# Mutating a minibinder against an Lrp/AsnC regulator

A glutamate sits in a target loop between a helix and a strand, its negative charge met by arginines from an 83-residue minibinder. The target is an Lrp/AsnC family transcriptional regulator from Antarcticimicrobium, possibly a single domain of it. All structures and outcomes here are computed, and none is measured in the laboratory.

Target: MSTCVFIQIRCKPGTTYQVAEHIALREIHSELYSTSGEYDLLMKLYIPKDADVGKYINDHLLDIDGIERSLTTMTYNAF

Starting binder: MRYRRRVDPSSKDEVKRLIYEFAREVGRRFGLELESMTVFFLRSGDIAVAPAHLRDPDGNRWHAIFRWDKEKGEIELRRLFEE

Predicted starting complex, target first:
């Protein structure tokens, strides 16, 4: 069982595709899109139900060079 | 456990086709039907990573990640879990 999480990622100028490549190589995303607006990438991922979500994200995402900031949206139910 | 298949594709289109065929085969062995898959080419086309959505007969949703590696000449199932 898992928790579905969405993460919006703001990247340093010119680095969006490099950041997306690093994410894909970590094999953690379910879906990954480039987006318009304040953020550059939108990622959907599944985190093990018994894991600490904050720690999981820190361990698997936030050390990637080029990420300036992120916004995590937790989900609780799908309809 | 690892499921893998040796392949020697000559184009990106063939890589996509072979990953799709392998994903359907792996799905059948686990009783899962492939619903969708996206293929990301990385490292100048030397690697492809393909997240996939599958469904079991009860309607439960499953997630898989497949990887093709040109250097190894293989397609591999990297992750498989219920969503």
């Amino acid at each position: 069982m898992s928790t579905c999480v969405f993460i919006q990622i703001r990247c340093k100028p010119g680095t969006t595709y490099q950041v997306a490549e690093h994410i894909a190589l970590r094999e953690i995303h379910s879906e990954l899109y480039s987006t318009s607006g304040e953020y550059d990438l939108l990622m959907k991922l599944y985190i093990p139900k018994d894991a600490d979500v904050g720690k999981y994200i820190n361990d698997h995402l936030l050390d990637i060079d080029g990420i300036e900031r992120s916004l995590t949206t937790m989900t609780y139910n799908a309809f | 456990m690892r499921y893998r298949r040796r392949v020697d594709p000559s184009s990106k289109d063939e890589v996509k086709r072979l990953i799709y065929e392998f994903a359907r085969e792996v799905g059948r062995r686990f009783g899962l039907e492939l619903e969708s898959m996206t293929v990301f080419f990385l490292r100048s086309g030397d690697i492809a990573v393909a997240p996939a959505h599958l469904r079991d007969p009860d309607g439960n949703r499953w997630h898989a990640i497949f990887r093709w590696d040109k250097e190894k000449g293989e397609i591999e199932l990297r992750r498989l879990f219920e969503e």

That glutamate is target E27. Every mutation is made in the binder, and each mutant is compared with the parent sequence, the best design so far.

## L42F/P51K

Problem: Loop residue L42 rests on target helix residues E21, A24 and L25, and P51, in strand 2, on target H29 and S30. How do phenylalanine and lysine fare there?

Solution: The pair is predicted to be deleterious. F42 keeps the same partners and K51 hydrogen-bonds to H29, but binder R43 and H53 lose hydrogen bonds to target E21 and S30. These losses may outweigh the gains.

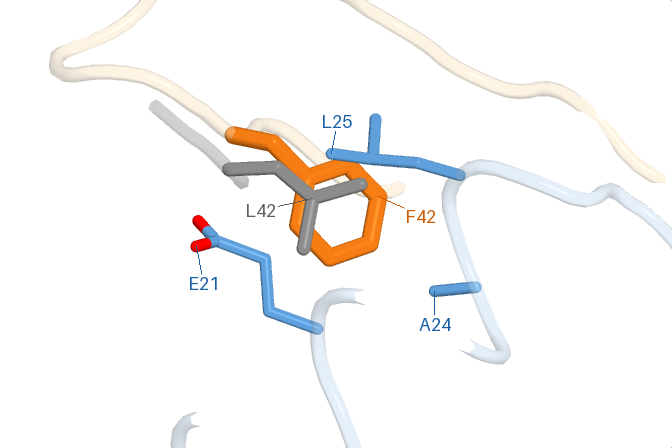
L42F beside target E21, A24 and L25, with the old side chain gray, the new one orange and the target blue. Each close-up shows one of several predicted models, with close polar atoms joined by dashes; the description keeps to bonds found in a majority of the models.

## F40A/L42H/R67K

Problem: F40, in strand 1, touches target H29, L42 lies on the target helix, and R67, in strand 3, forms a salt bridge with target E27. What follows from replacing all three?

Solution: The predicted effect is strongly deleterious, and the binder cannot be placed reliably. Lost hydrophobic surface or lysine's shorter reach could be responsible.

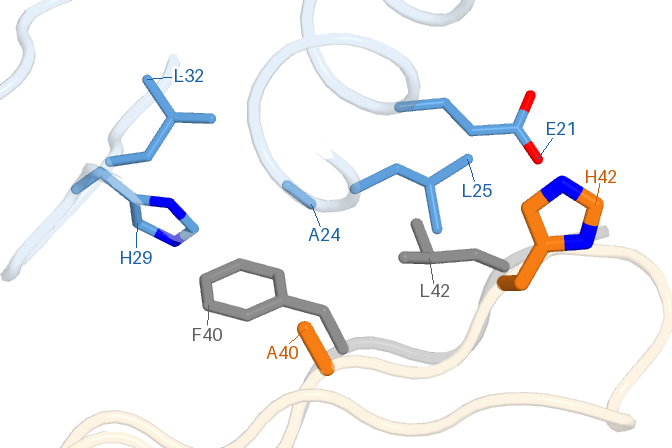
L42H and F40A with target E21, A24, L25, H29 and L32.

## F40I

Problem: The ring of F40 leans on target H29. What happens with isoleucine?

Solution: This mutation is predicted to be neutral. I40 only grazes H29, suggesting that this contact contributes little.

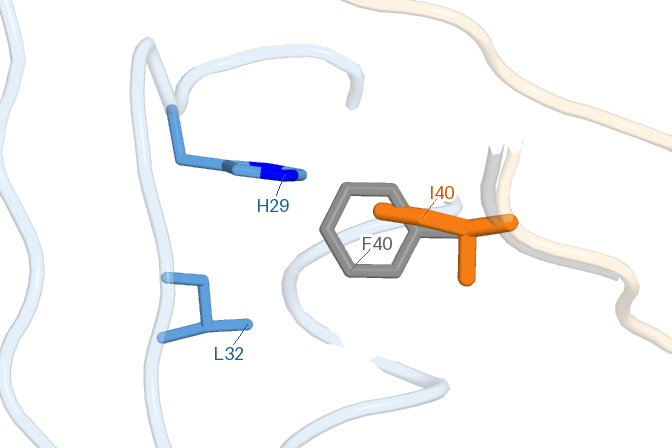
F40I near target H29 and L32.

## R67H/R79H/F81Y

Problem: R67 pairs with target E27. In strand 4, R79 hydrogen-bonds to the E27 backbone and F81 meets target Y46. How do two histidines and a tyrosine compare?

Solution: Together they are predicted to be deleterious. H79 hydrogen-bonds to E27 and Y81 still meets Y46, but H67 scarcely reaches the glutamate. The missing salt bridge is a plausible cause, though it is not tested alone.

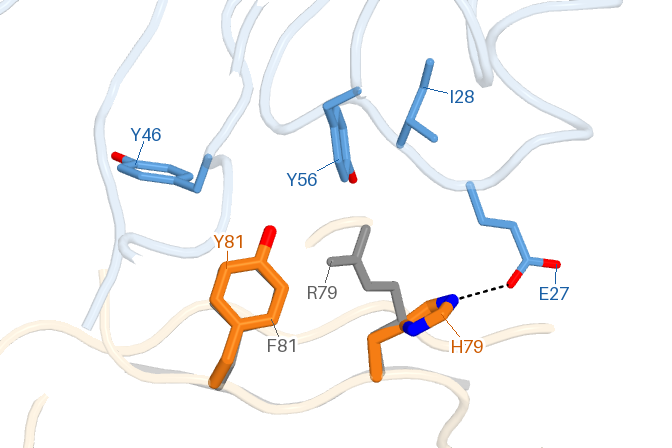
R79H and F81Y with target E27, I28, Y46 and Y56.

## P51R/H53F/I65M

Problem: P51 touches target H29 and S30, its strand neighbour H53 hydrogen-bonds to target S30 and E31, and I65, in strand 3, lies against target E27. What do these replacements do?

Solution: A strongly deleterious result is predicted, with no dependable arrangement of the complex. Phenylalanine cannot make histidine's hydrogen bonds and arginine may crowd the site, but the causes cannot be separated.

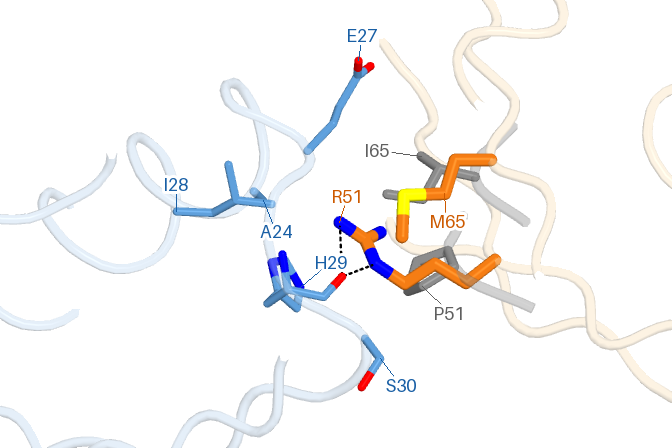
P51R and I65M with target A24, E27, I28, H29 and S30.

## R43Y/R78E

Problem: Loop residue R43 touches target L25 and makes a backbone hydrogen bond to target E21, while R78, in strand 4, forms a salt bridge with target E27. What comes of tyrosine and glutamate?

Solution: The mutant is predicted to be strongly deleterious, and its docking is uncertain. E78 would face a like charge on E27, so repulsion is a likely contributor.

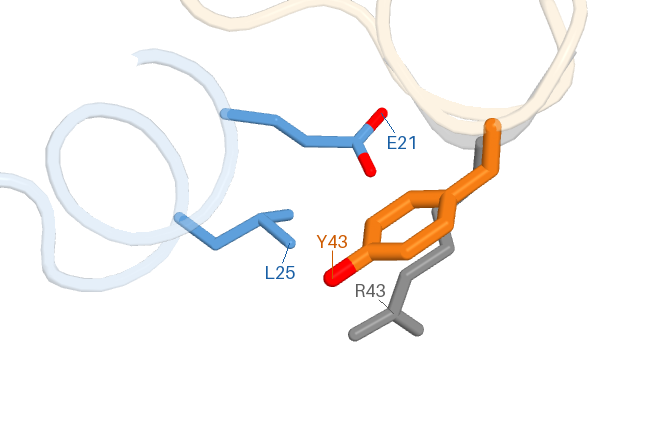
R43Y, laid onto the parent's pose, with target E21 and L25.

## H63K

Problem: H63, in strand 3, sits against target S30. How does lysine do?

Solution: Alone, it is predicted to be strongly deleterious, leaving no trustworthy binding geometry. A long, charged side chain may be hard to accommodate against this small serine.

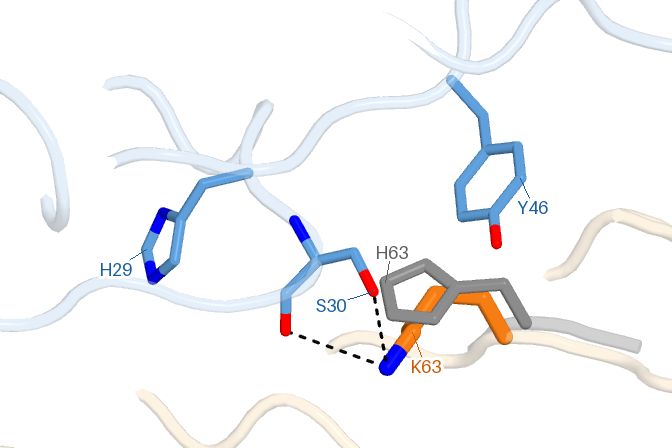
H63K near target H29, S30 and Y46.

## P51Y

Problem: P51 contacts target H29 and S30. What does a large polar ring change?

Solution: The prediction is neutral. Y51 hydrogen-bonds to H29 and the target A24 backbone, and binder F40 trades H29 for target Y17, A20 and E21. Binder V49 and H53 lose contacts, perhaps cancelling the gains.

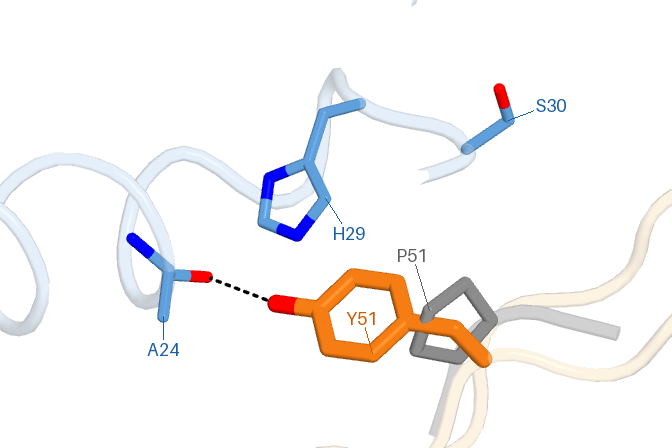
P51Y with target A24, H29 and S30.

## F40N/L42R/H63T

Problem: F40 touches target H29, L42 the target helix, and H63 target S30. What is the effect of asparagine, arginine and threonine?

Solution: This combination is predicted to be deleterious. N40 hydrogen-bonds to H29 and T63 stays on S30, but R42 retains only target E21, losing A24 and L25. Polar residues may cover the helix's hydrophobic patch poorly.

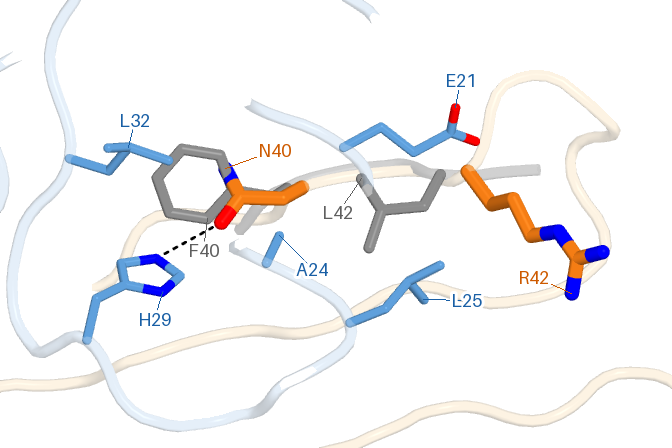
L42R and F40N with target E21, A24, L25, H29 and L32.

## R43Q/P51S

Problem: R43 engages target E21 and L25, and P51 target H29 and S30. How do glutamine and serine compare?

Solution: The pair is predicted to be beneficial and becomes the parent sequence. Q43 keeps the backbone bond to E21, and S51 hydrogen-bonds to the backbone of H29 and S30, which proline has no donor to do. Binder F40 gains target Y17, A20 and E21, but it also does so in the neutral P51Y mutant. The serine's bonds may help, although neither mutation is isolated.

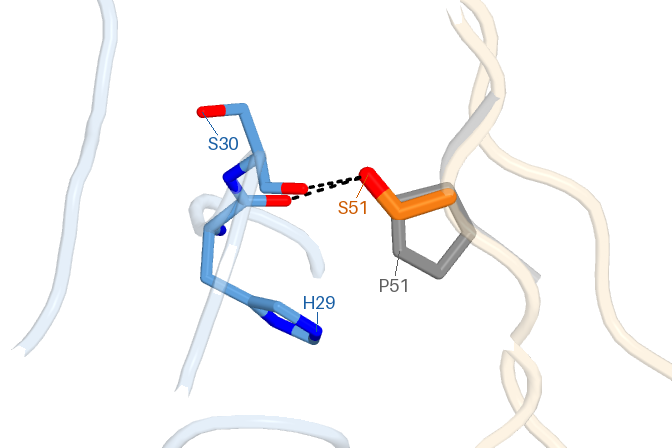
P51S with target H29 and S30.

## F40V/H53A/E83I

Problem: F40 now covers target Y17, A20, E21 and A24, H53 brushes target S30, E31 and Y46, and terminal E83 hydrogen-bonds to Y46. What happens with three aliphatic residues?

Solution: They are predicted to be strongly deleterious. V40 reaches only A24, A53 has no lasting contact, and I83 touches Y46 without the hydrogen bond. Binder F41 also loses its backbone bond to Y17. A weakened hold on the helix probably contributes.

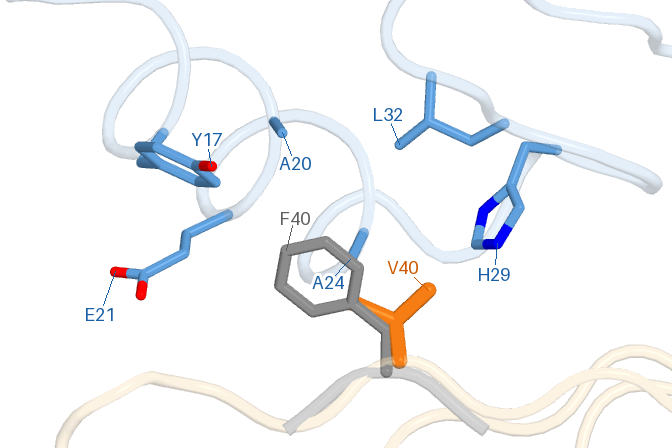
F40V with target Y17, A20, E21, A24, H29 and L32.

## F40Y/E82L/E83R

Problem: F40 lies on the target helix, E82, in strand 4, skims target M1 and S2, and E83 bonds to target Y46. How does this trio fare?

Solution: The outcome is predicted to be strongly deleterious, with no credible placement of the binder. A buried hydroxyl at 40 or the more positive terminus might be at fault.

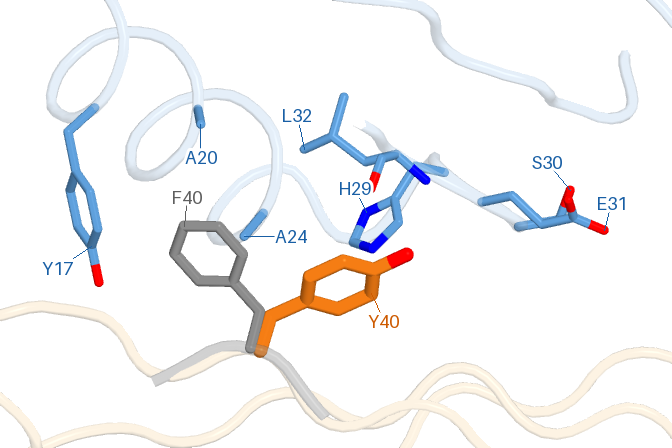
F40Y, laid onto the parent's pose, with target Y17, A20, A24, H29, S30, E31 and L32.

## R79Y

Problem: R79 hydrogen-bonds to the backbone of target E27. What does tyrosine do there?

Solution: It is predicted to be deleterious. Y79 keeps the bond and also leans on E27, so the contacts do not explain the decline. Positive charge near the glutamate may matter.

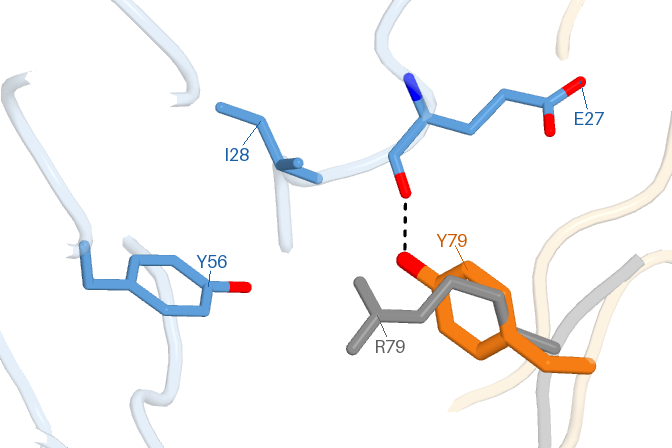
R79Y with target E27, I28 and Y56.

## R78L

Problem: R78 both lies against target E27 and pairs with its charge. What is the effect of leucine?

Solution: The prediction is strongly deleterious. L78 still touches E27 but cannot form the salt bridge, and binder V49 shifts from target A24 to E27. Charge pairing appears central here, which also fits the mutant carrying R78E.

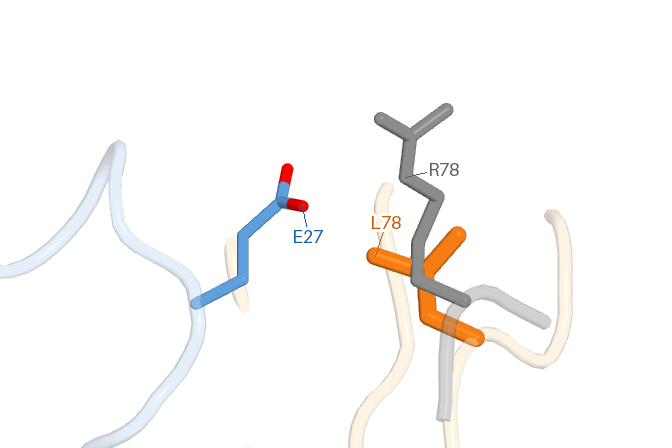
R78L beside target E27.

## T38Q

Problem: T38, in strand 1, has no consistent contact with the target. What does glutamine change?

Solution: T38Q is predicted to be beneficial and joins the parent sequence. Q38 rests on target E31 and hydrogen-bonds to the backbone of target L32, which binder F40 now touches too. The longer side chain apparently spans a gap that threonine cannot.

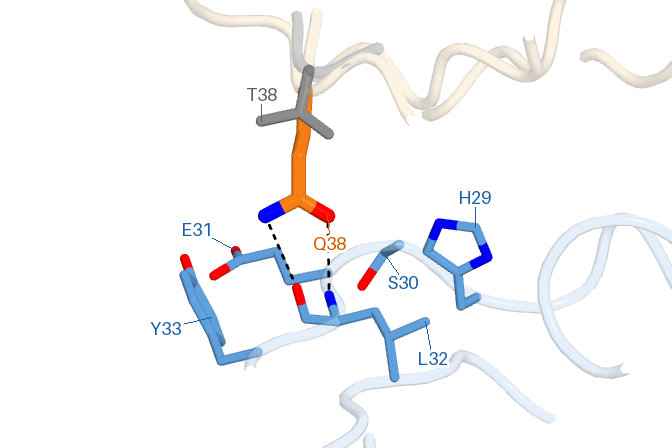
T38Q with target H29, S30, E31, L32 and Y33.

## S11N/L54M/H63L

Problem: Neither S11, in a loop, nor L54, in strand 2, steadily touches the target, while H63 contacts target S30. How do these three mutations fare?

Solution: They are predicted to be beneficial, and all are carried forward. N11 and M54 remain off the interface, L63 stays on S30, and binder I47 and H53 lose contacts. Leucine may fit better than histidine, but the contacts do not account for the gain, and no single mutation can be credited.

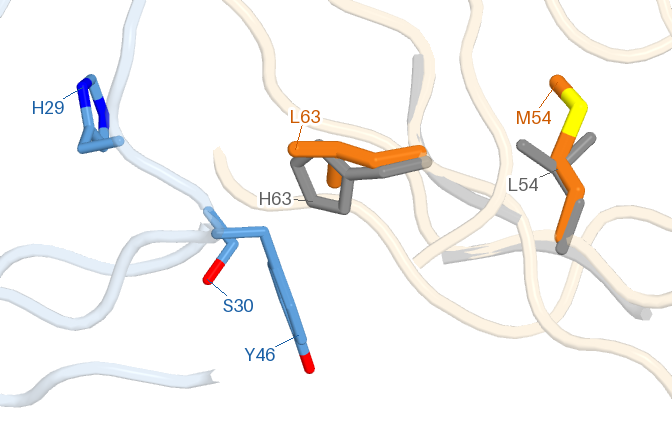
H63L and L54M with target H29, S30 and Y46.

## L63V

Problem: L63 sits against target S30. How does the smaller valine compare?

Solution: The swap is predicted to be neutral, so leucine stays. V63 touches S30 and target Y46. Either uncharged aliphatic residue seems acceptable where lysine is not.

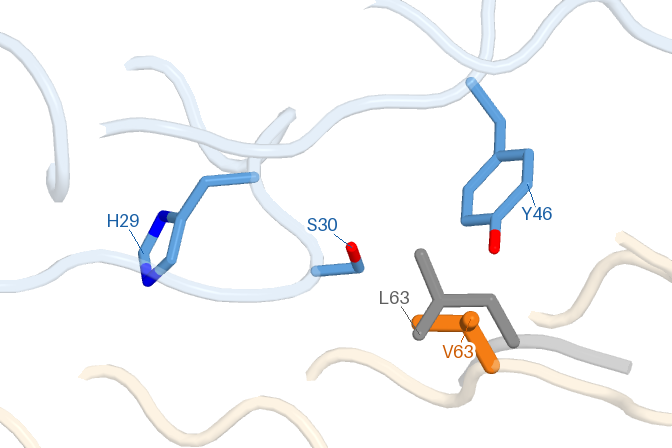
L63V with target H29, S30 and Y46.

## F40M/R67K/R79Y

Problem: F40 spans the target helix and target L32, R67 pairs with target E27, and R79 bonds to the E27 backbone. What results from methionine, lysine and tyrosine?

Solution: This mutant is predicted to be strongly deleterious, and its position on the target is unresolved. R79Y alone costs less in an earlier parent, so losing the ring or R67 probably adds to the damage.

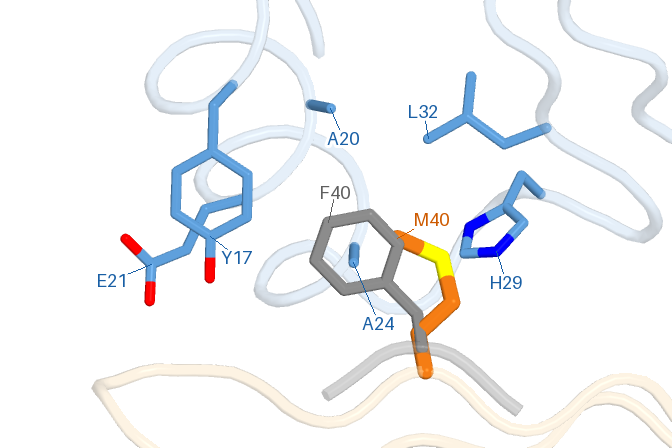
F40M with target Y17, A20, E21, A24, H29 and L32.

## What this target wants

The best design carries S11N/T38Q/R43Q/P51S/L54M/H63L. It is predicted to be far better than the start, with a confidently modelled interface.

Final binder: MRYRRRVDPSNKDEVKRLIYEFAREVGRRFGLELESMQVFFLQSGDIAVASAHMRDPDGNRWLAIFRWDKEKGEIELRRLFEE

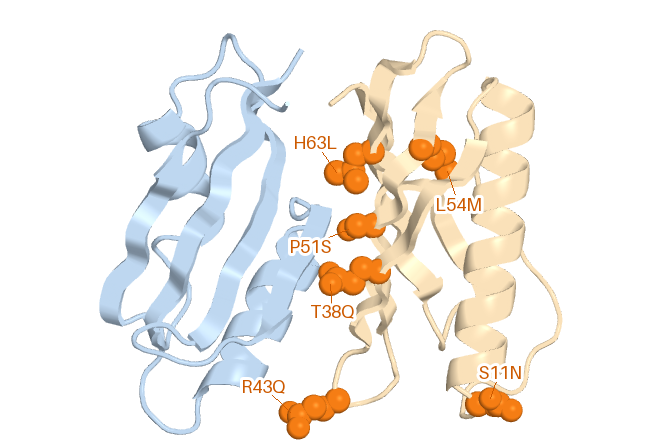
The final complex, with the target pale blue, the binder pale orange and the changed side chains as orange spheres.

The predictions favor arginines around target E27: binder R67 and R78 for salt bridges and R79 for the backbone, with the clearest evidence at 78. Against the target helix they favor hydrophobic F40 and L42, alongside backbone hydrogen bonds from 41 and 43, although isoleucine is tolerated at 40 in the starting design.

Along target H29 to L32, the favored design offers polar side chains to the backbone, with serine at 51 and glutamine at 38. Leucine or valine suits 63, while F81 and E83 meet target Y46.

The predictions argue against removing positive charge near E27 and against lysine at 63. Less certainly, since those mutations come in groups, they also discourage small or polar residues at 40 and 42.